The target is a DUF192 domain-containing protein, possibly a single domain of it, with this sequence: MLKTLLLLLAVSFATGCVYDNNIIITGNGAAVTLNNKTIFAKVADSPDEWQKGLMYRESLAENSGMLFVFPEEAERSFWMKNTKIPLDAIFVSANLTVVNVRTMEPCYEDPCRNYESDGLAKYVLEVNKGVAEKNGIATGSKITIGWPQ

The starting design is a 92-residue minibinder: MSFEELVEELYELAKEAREKKIEFKGEDEESIGEIYFDENGFLNIYYEDKEDKASIFPVLTLDDILEIQFFNVKDEEKIVKKAVEFLKKVLQ

The site takes in the target's strand residues Y19, D20, I23 to I25, G29 to A31, T33, T38, F40 to K42 and G146, along with its loop residues N21, N22, T26 to N28, E58 and W147 to Q149. All structures here are computed, so every effect on binding is a prediction and none is a measurement. Substitutions are always in the binder, and each variant is built on the best design so far and compared with it.

The first variant makes I65Q, L66M and F71P, all in the binder's fifth strand. The starting design cannot be placed reliably on the target, so the old residues have no known partners. Is predicted binding impaired by these substitutions? Yes, it is impaired, and the placement remains uncertain. Proline lacks the backbone NH that strands use for pairing and may be a poor fit, but there are no contacts to confirm this. The starting design stays.

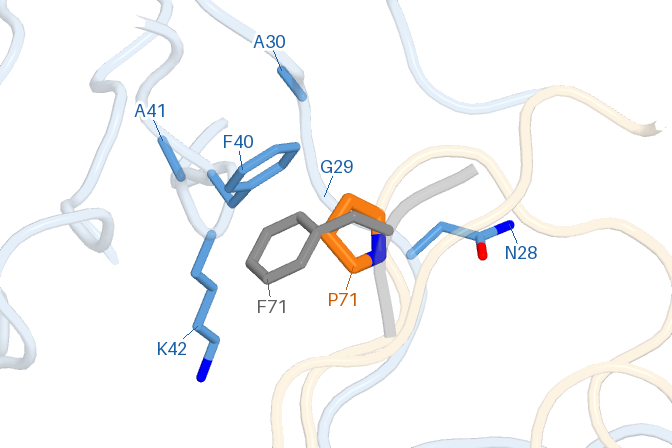
F71P near target residues N28, G29 and F40, with the old side chain in gray, the new one in orange and the target's residues in blue. Throughout, dashed lines are the polar contacts of just the one model drawn; a bond that most other predictions lack is treated as absent in the text.

F42Y adds a hydroxyl in the binder's third strand, and Q69I replaces a polar amide with a branched hydrocarbon in the fifth. Again, the old contacts are unknown. Is this variant a stronger binder? No, it is predicted to be weaker, and it is dropped. It too has no settled position on the target, which leaves the cause open.

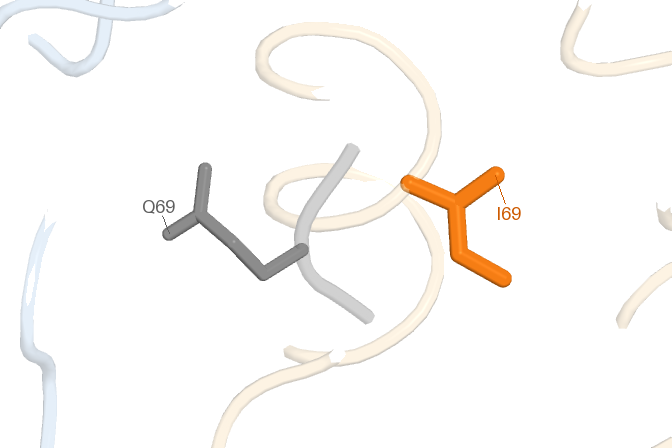
Q69I with the two designs superimposed and no target residue close enough to draw.

Y46F removes a hydroxyl from the third strand, and D64G removes an acidic side chain from the fifth. Neither old residue has an established partner. Will the target be bound less tightly after these substitutions? No, more tightly in the prediction, and this becomes the best design so far. The binder now takes a definite position, with its F46 against the target's F40 and its G64 just brushing the target's N22. A less polar ring may suit F40, and glycine may give the backbone useful freedom, but their contributions cannot be separated.

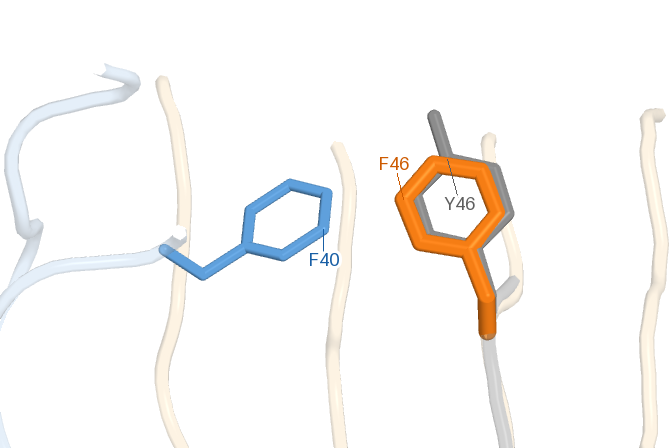
Y46F beside the target's F40, with the two designs superimposed.

Next come D38N, Q69Y and F71V. The binder's D38, in the second strand, lies against the target's E62 and hydrogen-bonds to its backbone despite their like charges. Q69 touches the target's T26 and bonds to the backbone of G27, while F71 covers G29, A30 and F40 and makes a backbone hydrogen bond to N28. Is this trio bad news for binding? Yes, predicted binding suffers badly, and the variant is discarded. It can no longer be placed reliably. Any relief from neutralizing D38 may be outweighed by losing the amide at 69 and the broad ring at 71.

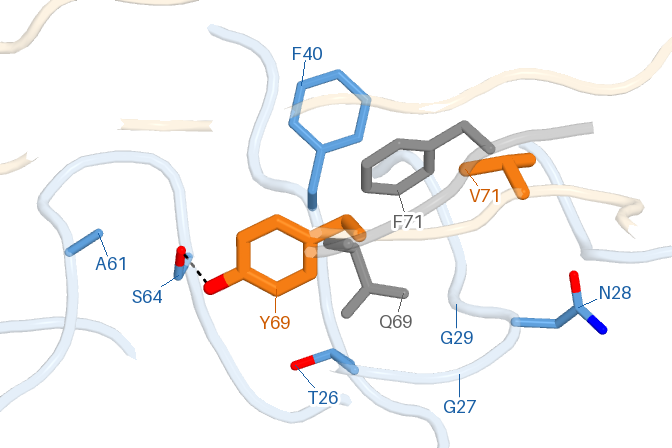
Q69Y and F71V near target residues T26 to G29 and F40.

S55A removes a hydroxyl from the binder's fourth strand, where the serine makes no consistent contact with the target. Is binding impaired by S55A? Yes, the prediction is poorer, so serine stays. The binder's position becomes uncertain, a result the contacts do not explain.

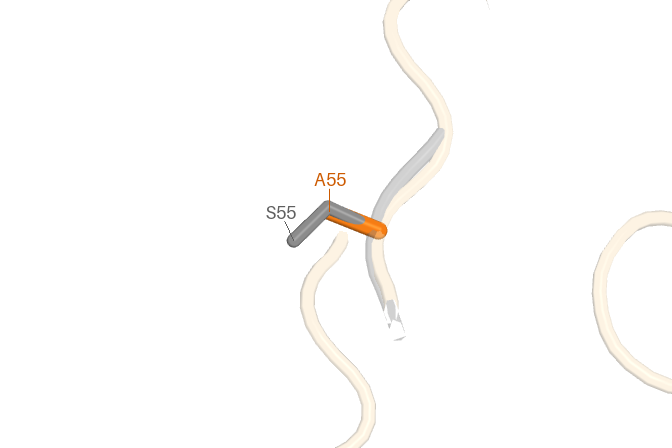
S55A laid onto the earlier design's pose, with no target residue close enough to draw.

E67R and F70A both alter the fifth strand. The binder's E67 rests on the target's I24 and forms a salt bridge with R57, while F70 lies against I25 and N28 and pairs its backbone with G29. Is this variant a stronger binder? No, it is predicted to be far weaker and is set aside. No dependable arrangement emerges. Arginine would put a positive charge beside the target's R57, and alanine would leave I25 without its covering ring, so either could be responsible.

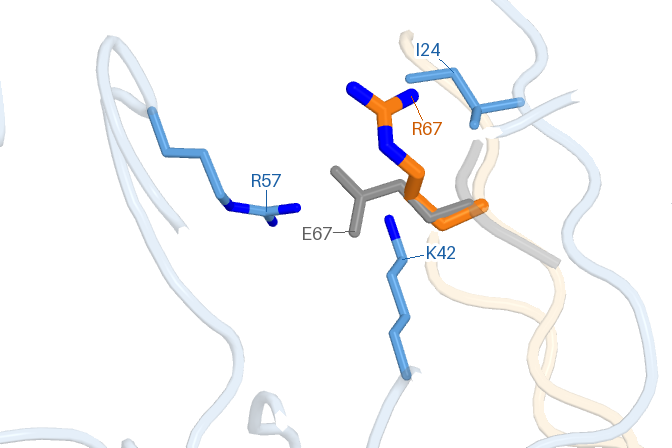
E67R laid onto the earlier design's pose, near target residues I24, K42 and R57.

Another variant combines E4P, I65Y and E67Y. The binder's E4, in the first helix, touches the target's Y19. I65 and E67 both meet the target's I24, and E67 also has its salt bridge to R57. Will the target be bound less tightly now? Yes, less tightly according to the model, and none of the three is kept. The placement is again uncertain. Proline may disturb the helix, two tyrosines may crowd I24, and neither tyrosine can supply a salt bridge.

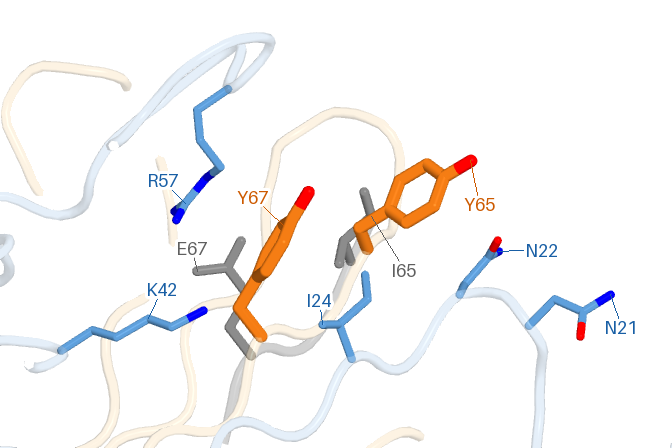
E67Y and I65Y near target residues N22, I24 and R57.

Now consider E39A, F70W and E76R. The binder's loop residue E39 forms a salt bridge with the target's K134 and sits against the like-charged E62, bonding to it through the backbone. F70 lies on the target's I25 and N28, and E76, in the second helix, has no regular partner. Are these substitutions bad news for binding? Yes, predicted binding suffers, so they are left behind. The variant finds no reliable position, perhaps because the salt bridge is gone or because tryptophan needs more room.

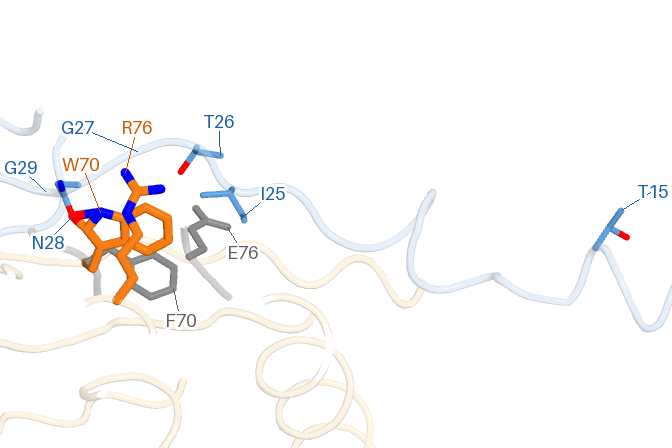
F70W and E76R, with target residues T15 and I25 to G29.

F3Y and V7L enlarge two residues in the first helix, and Q69E adds a negative charge to the fifth strand. The binder's F3 touches the target's I25, V7 touches Y19, I23 and I25, and Q69 meets T26 and the backbone of G27. Is predicted binding impaired by this set? Not at all; it is enhanced, and this is the new best design so far.

The binder shifts on the target. Its E69 lies against G27 and K42 and forms a salt bridge with K42, while Y3 only grazes I25 and L7 only grazes I23. The binder's E48 and S55 reach the target's F40, and I65 reaches N22. Meanwhile, its Y36 loses a hydrogen bond to the target's N63, and D38 parts from E62. The new charge pair is a plausible source of the gain, though all three substitutions and the shift come together.

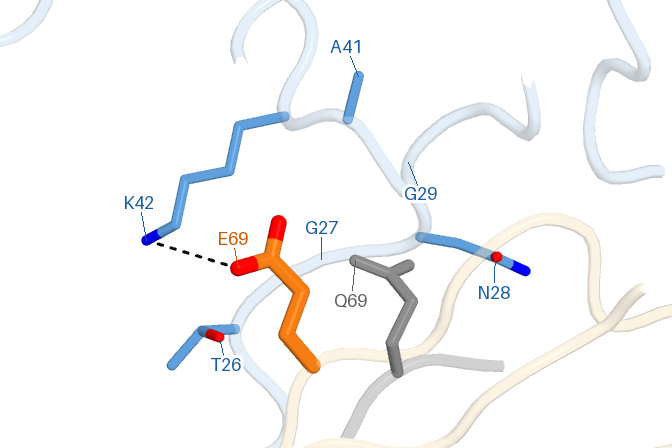
Q69E near target residues T26, G27 and K42.

S55A is tried again on this design, where the binder's S55 touches the target's F40. Is the S55A variant a stronger binder? Yes, it is predicted to be much stronger, and it becomes the best design so far. Alanine keeps the contact with F40, and as the only change it earns the credit. A small nonpolar side chain probably suits the ring better than a hydroxyl that is costly to shield from water. The same substitution scored as a loss when this position lacked a partner, so its value seems to depend on how the binder sits.

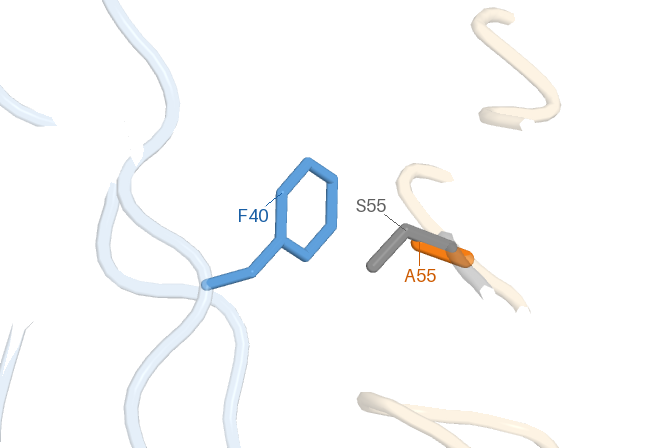
S55A beside the target's F40.

The next substitutions are E8D, E39R and F71Y. The binder's E8, in the first helix, is near the target's like-charged D20. E39 now touches the target's E58, and F71 spans G29, F40, A41 and K42. Will the target be bound less tightly after these changes? Yes, the predicted hold is looser, and the variant is dropped. D8 remains near D20, and R39 makes no steady contact even though its charge complements E58. Y71 keeps the same neighbors, while E69 gains a hydrogen bond to T26 but no longer rests against K42. Those lost contacts may matter, as may the added hydroxyl at 71.

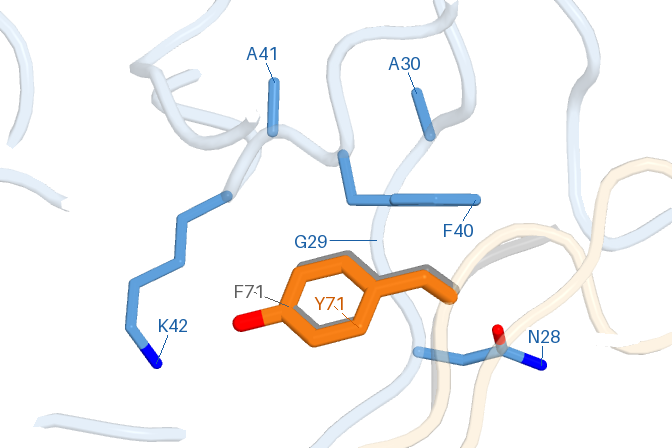
F71Y near target residues G29, F40, A41 and K42.

A55V, E67D and F71M arrive together. The binder's A55 touches the target's F40, E67 skims I24 and T26, and F71 stretches from G29 across F40 to K42. Is this combination bad news for binding? Yes, predicted binding falls sharply, and it is not carried forward. V55 still meets F40 and D67 skims only I24, while M71 keeps G29 and F40 but misses A41 and K42. The binder's F46 also leaves F40, and E69 no longer lies against G27 or K42. Valine may crowd the group around F40, and methionine may be a poor stand-in for a flat ring.

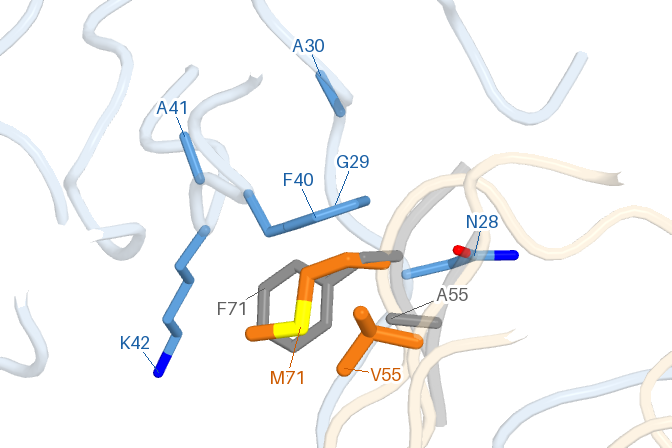
F71M and A55V near target residues G29, F40, A41 and K42.

Take Y11N, E39L and E67A. The binder's Y11, in the first helix, covers the target's N22 and I23, E39 touches E58, and E67 lightly meets I24 and T26. Is binding impaired by these three? Yes, in the prediction it is, so the best design so far stands. L39 and A67 keep the old contacts, but N11 reaches only I23. The smaller side chain's loss of N22 is the most visible explanation, although removing two negative charges could also contribute.

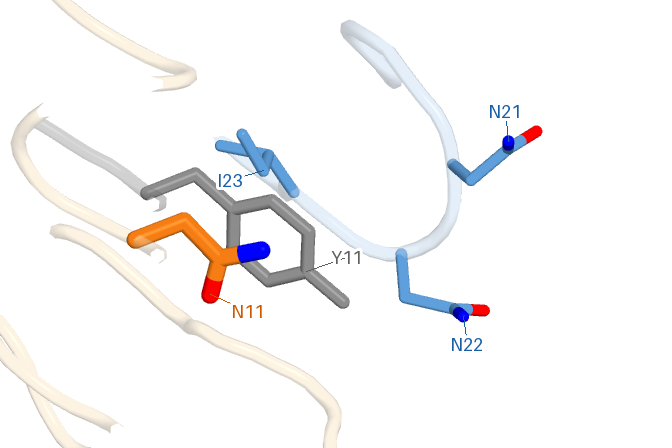
Y11N near target residues N21, N22 and I23.

A54L enlarges a fourth-strand residue that makes only glancing contact with the target's F40. Is the A54L variant a stronger binder? No, it is predicted to be far weaker, and alanine stays. This one substitution is enough to make the binder's position uncertain. There may be too little room for leucine, either at the interface or within the binder itself.

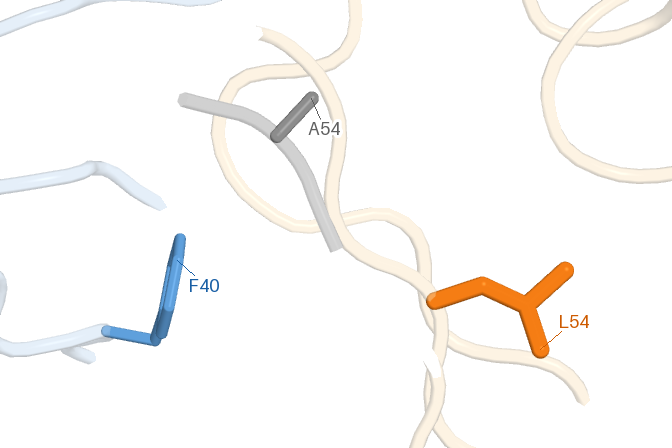
A54L laid onto the earlier design's pose, beside the target's F40.

Y11W, A55G and I68T touch separate parts of the site. The binder's Y11 lies on the target's N22 and I23, and A55 on F40. I68 pairs its backbone with I24 and T26 and makes a further backbone hydrogen bond to T26. Will the target be bound less tightly afterward? Yes, much less tightly in the model, and the variant is discarded. W11 keeps its partners, but G55 hardly reaches F40, and T68 retains the pairing without the further bond. The binder's E67 settles against I24, while F71 loses K42. Removing the methyl at 55 and making 68 more polar are both plausible costs.

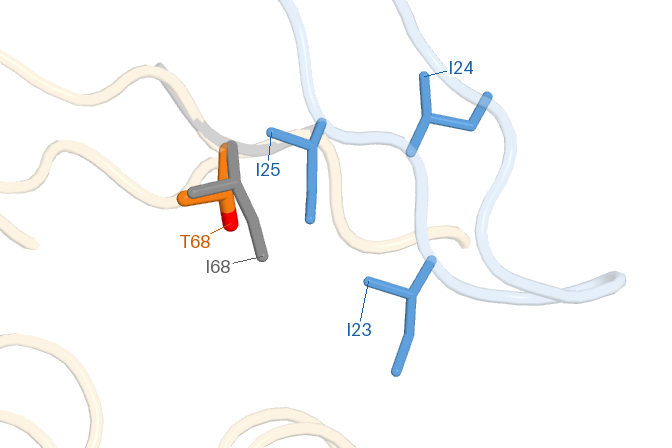
I68T near target residues I23, I24 and I25.

Another variant carries E39N, A54D and V73L. The binder's E39 touches the target's E58, A54 brushes F40, and the loop residue V73 bonds through its backbone to N28. Is this set bad news for binding? Yes, predicted binding suffers greatly, and nothing is kept. N39 adds a hydrogen bond to the backbone of E58, D54 still brushes F40, and L73 retains its bond. Elsewhere, E67 settles against T26, but the binder's Y3 loses the target's Y19 and K74 loses its bond to the backbone of W147. Aspartate, like leucine, may be too large for position 54, and it brings a charge near a nonpolar ring, though its effect is not isolated.

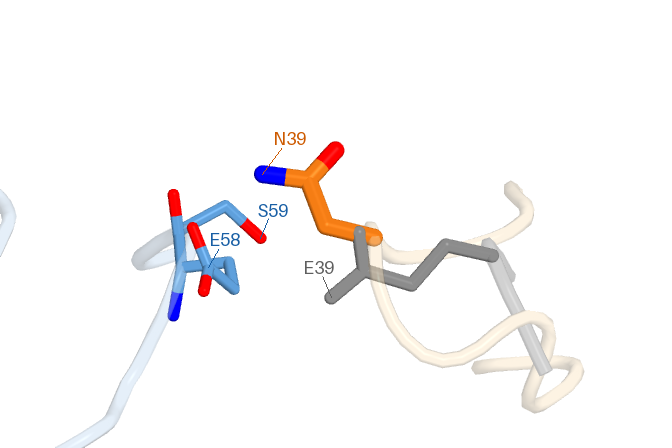
E39N near target residues E58 and S59.

E4A shortens the helix residue that touches the target's Y19. Alongside it, F70W enlarges the ring that lies on I25 and N28, at a position whose backbone pairs with G27 and G29. Is binding impaired by this pair? Yes, severely in the prediction, so both are dropped. A4 has no steady contact, W70 keeps all the old partners, and the binder's F71 loses the target's K42. Losing the contact with Y19 may hurt, and the larger ring may nudge the strand.

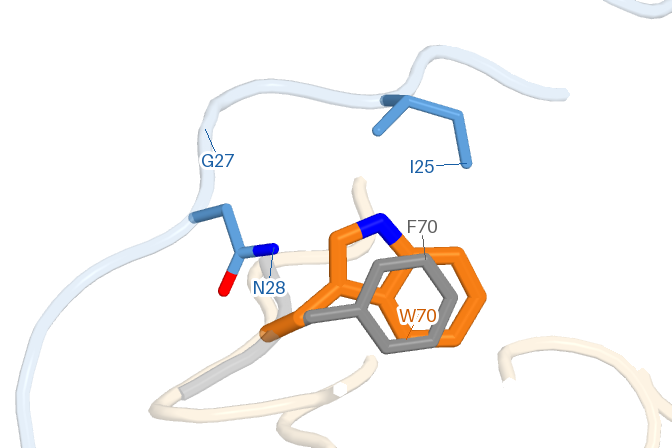
F70W near target residues I25, G27 and N28.

The best design overall carries F3Y, V7L, Y46F, S55A, D64G and Q69E. It is predicted to bind far better than the start, with a confidently modeled interface: MSYEELLEELYELAKEAREKKIEFKGEDEESIGEIYFDENGFLNIFYEDKEDKAAIFPVLTLDGILEIEFFNVKDEEKIVKKAVEFLKKVLQ

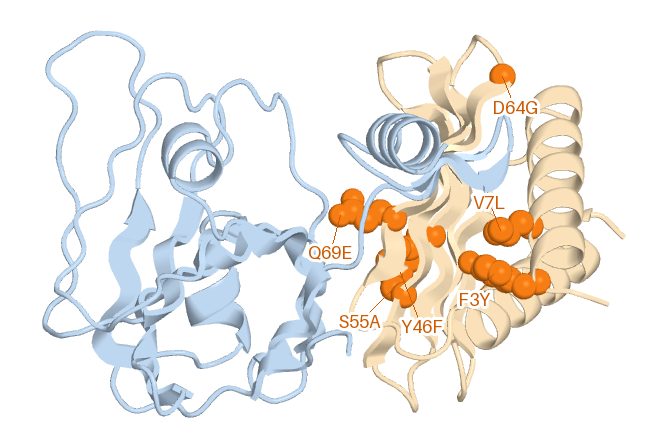
The whole final complex, with the target in pale blue, the binder in pale orange and the side chains that differ from the start as orange spheres.

Against this target, the predictions favor a binder strand that pairs with the stretch from N22 to G29. The backbones of the binder's L66, I68, F70 and N72 do that pairing, with V73 bonding to the target's N28 and K74 to W147. Along the strand, they favor hydrophobic I65 beside the target's N22 and I24, an acidic residue at 69 facing K42, and phenylalanines at 70 and 71 over I25 and F40. On the first helix, the binder's Y3, E4 and L7 meet the target's Y19, and an aromatic residue at 11 covers N22 and I23. Most of these preferences are inferred from variants with several substitutions.

The clearest evidence concerns the target's F40, which is surrounded by the binder's F46, E48, A55 and F71. Once position 55 touches that ring, the predictions favor alanine over serine, and neighboring position 54 does better with alanine than with leucine. They argue against bulk or charge at 54, against either enlarging 55 or removing its side chain, against replacing the phenylalanines at 70 and 71, and against shortening the residues at 4 and 11.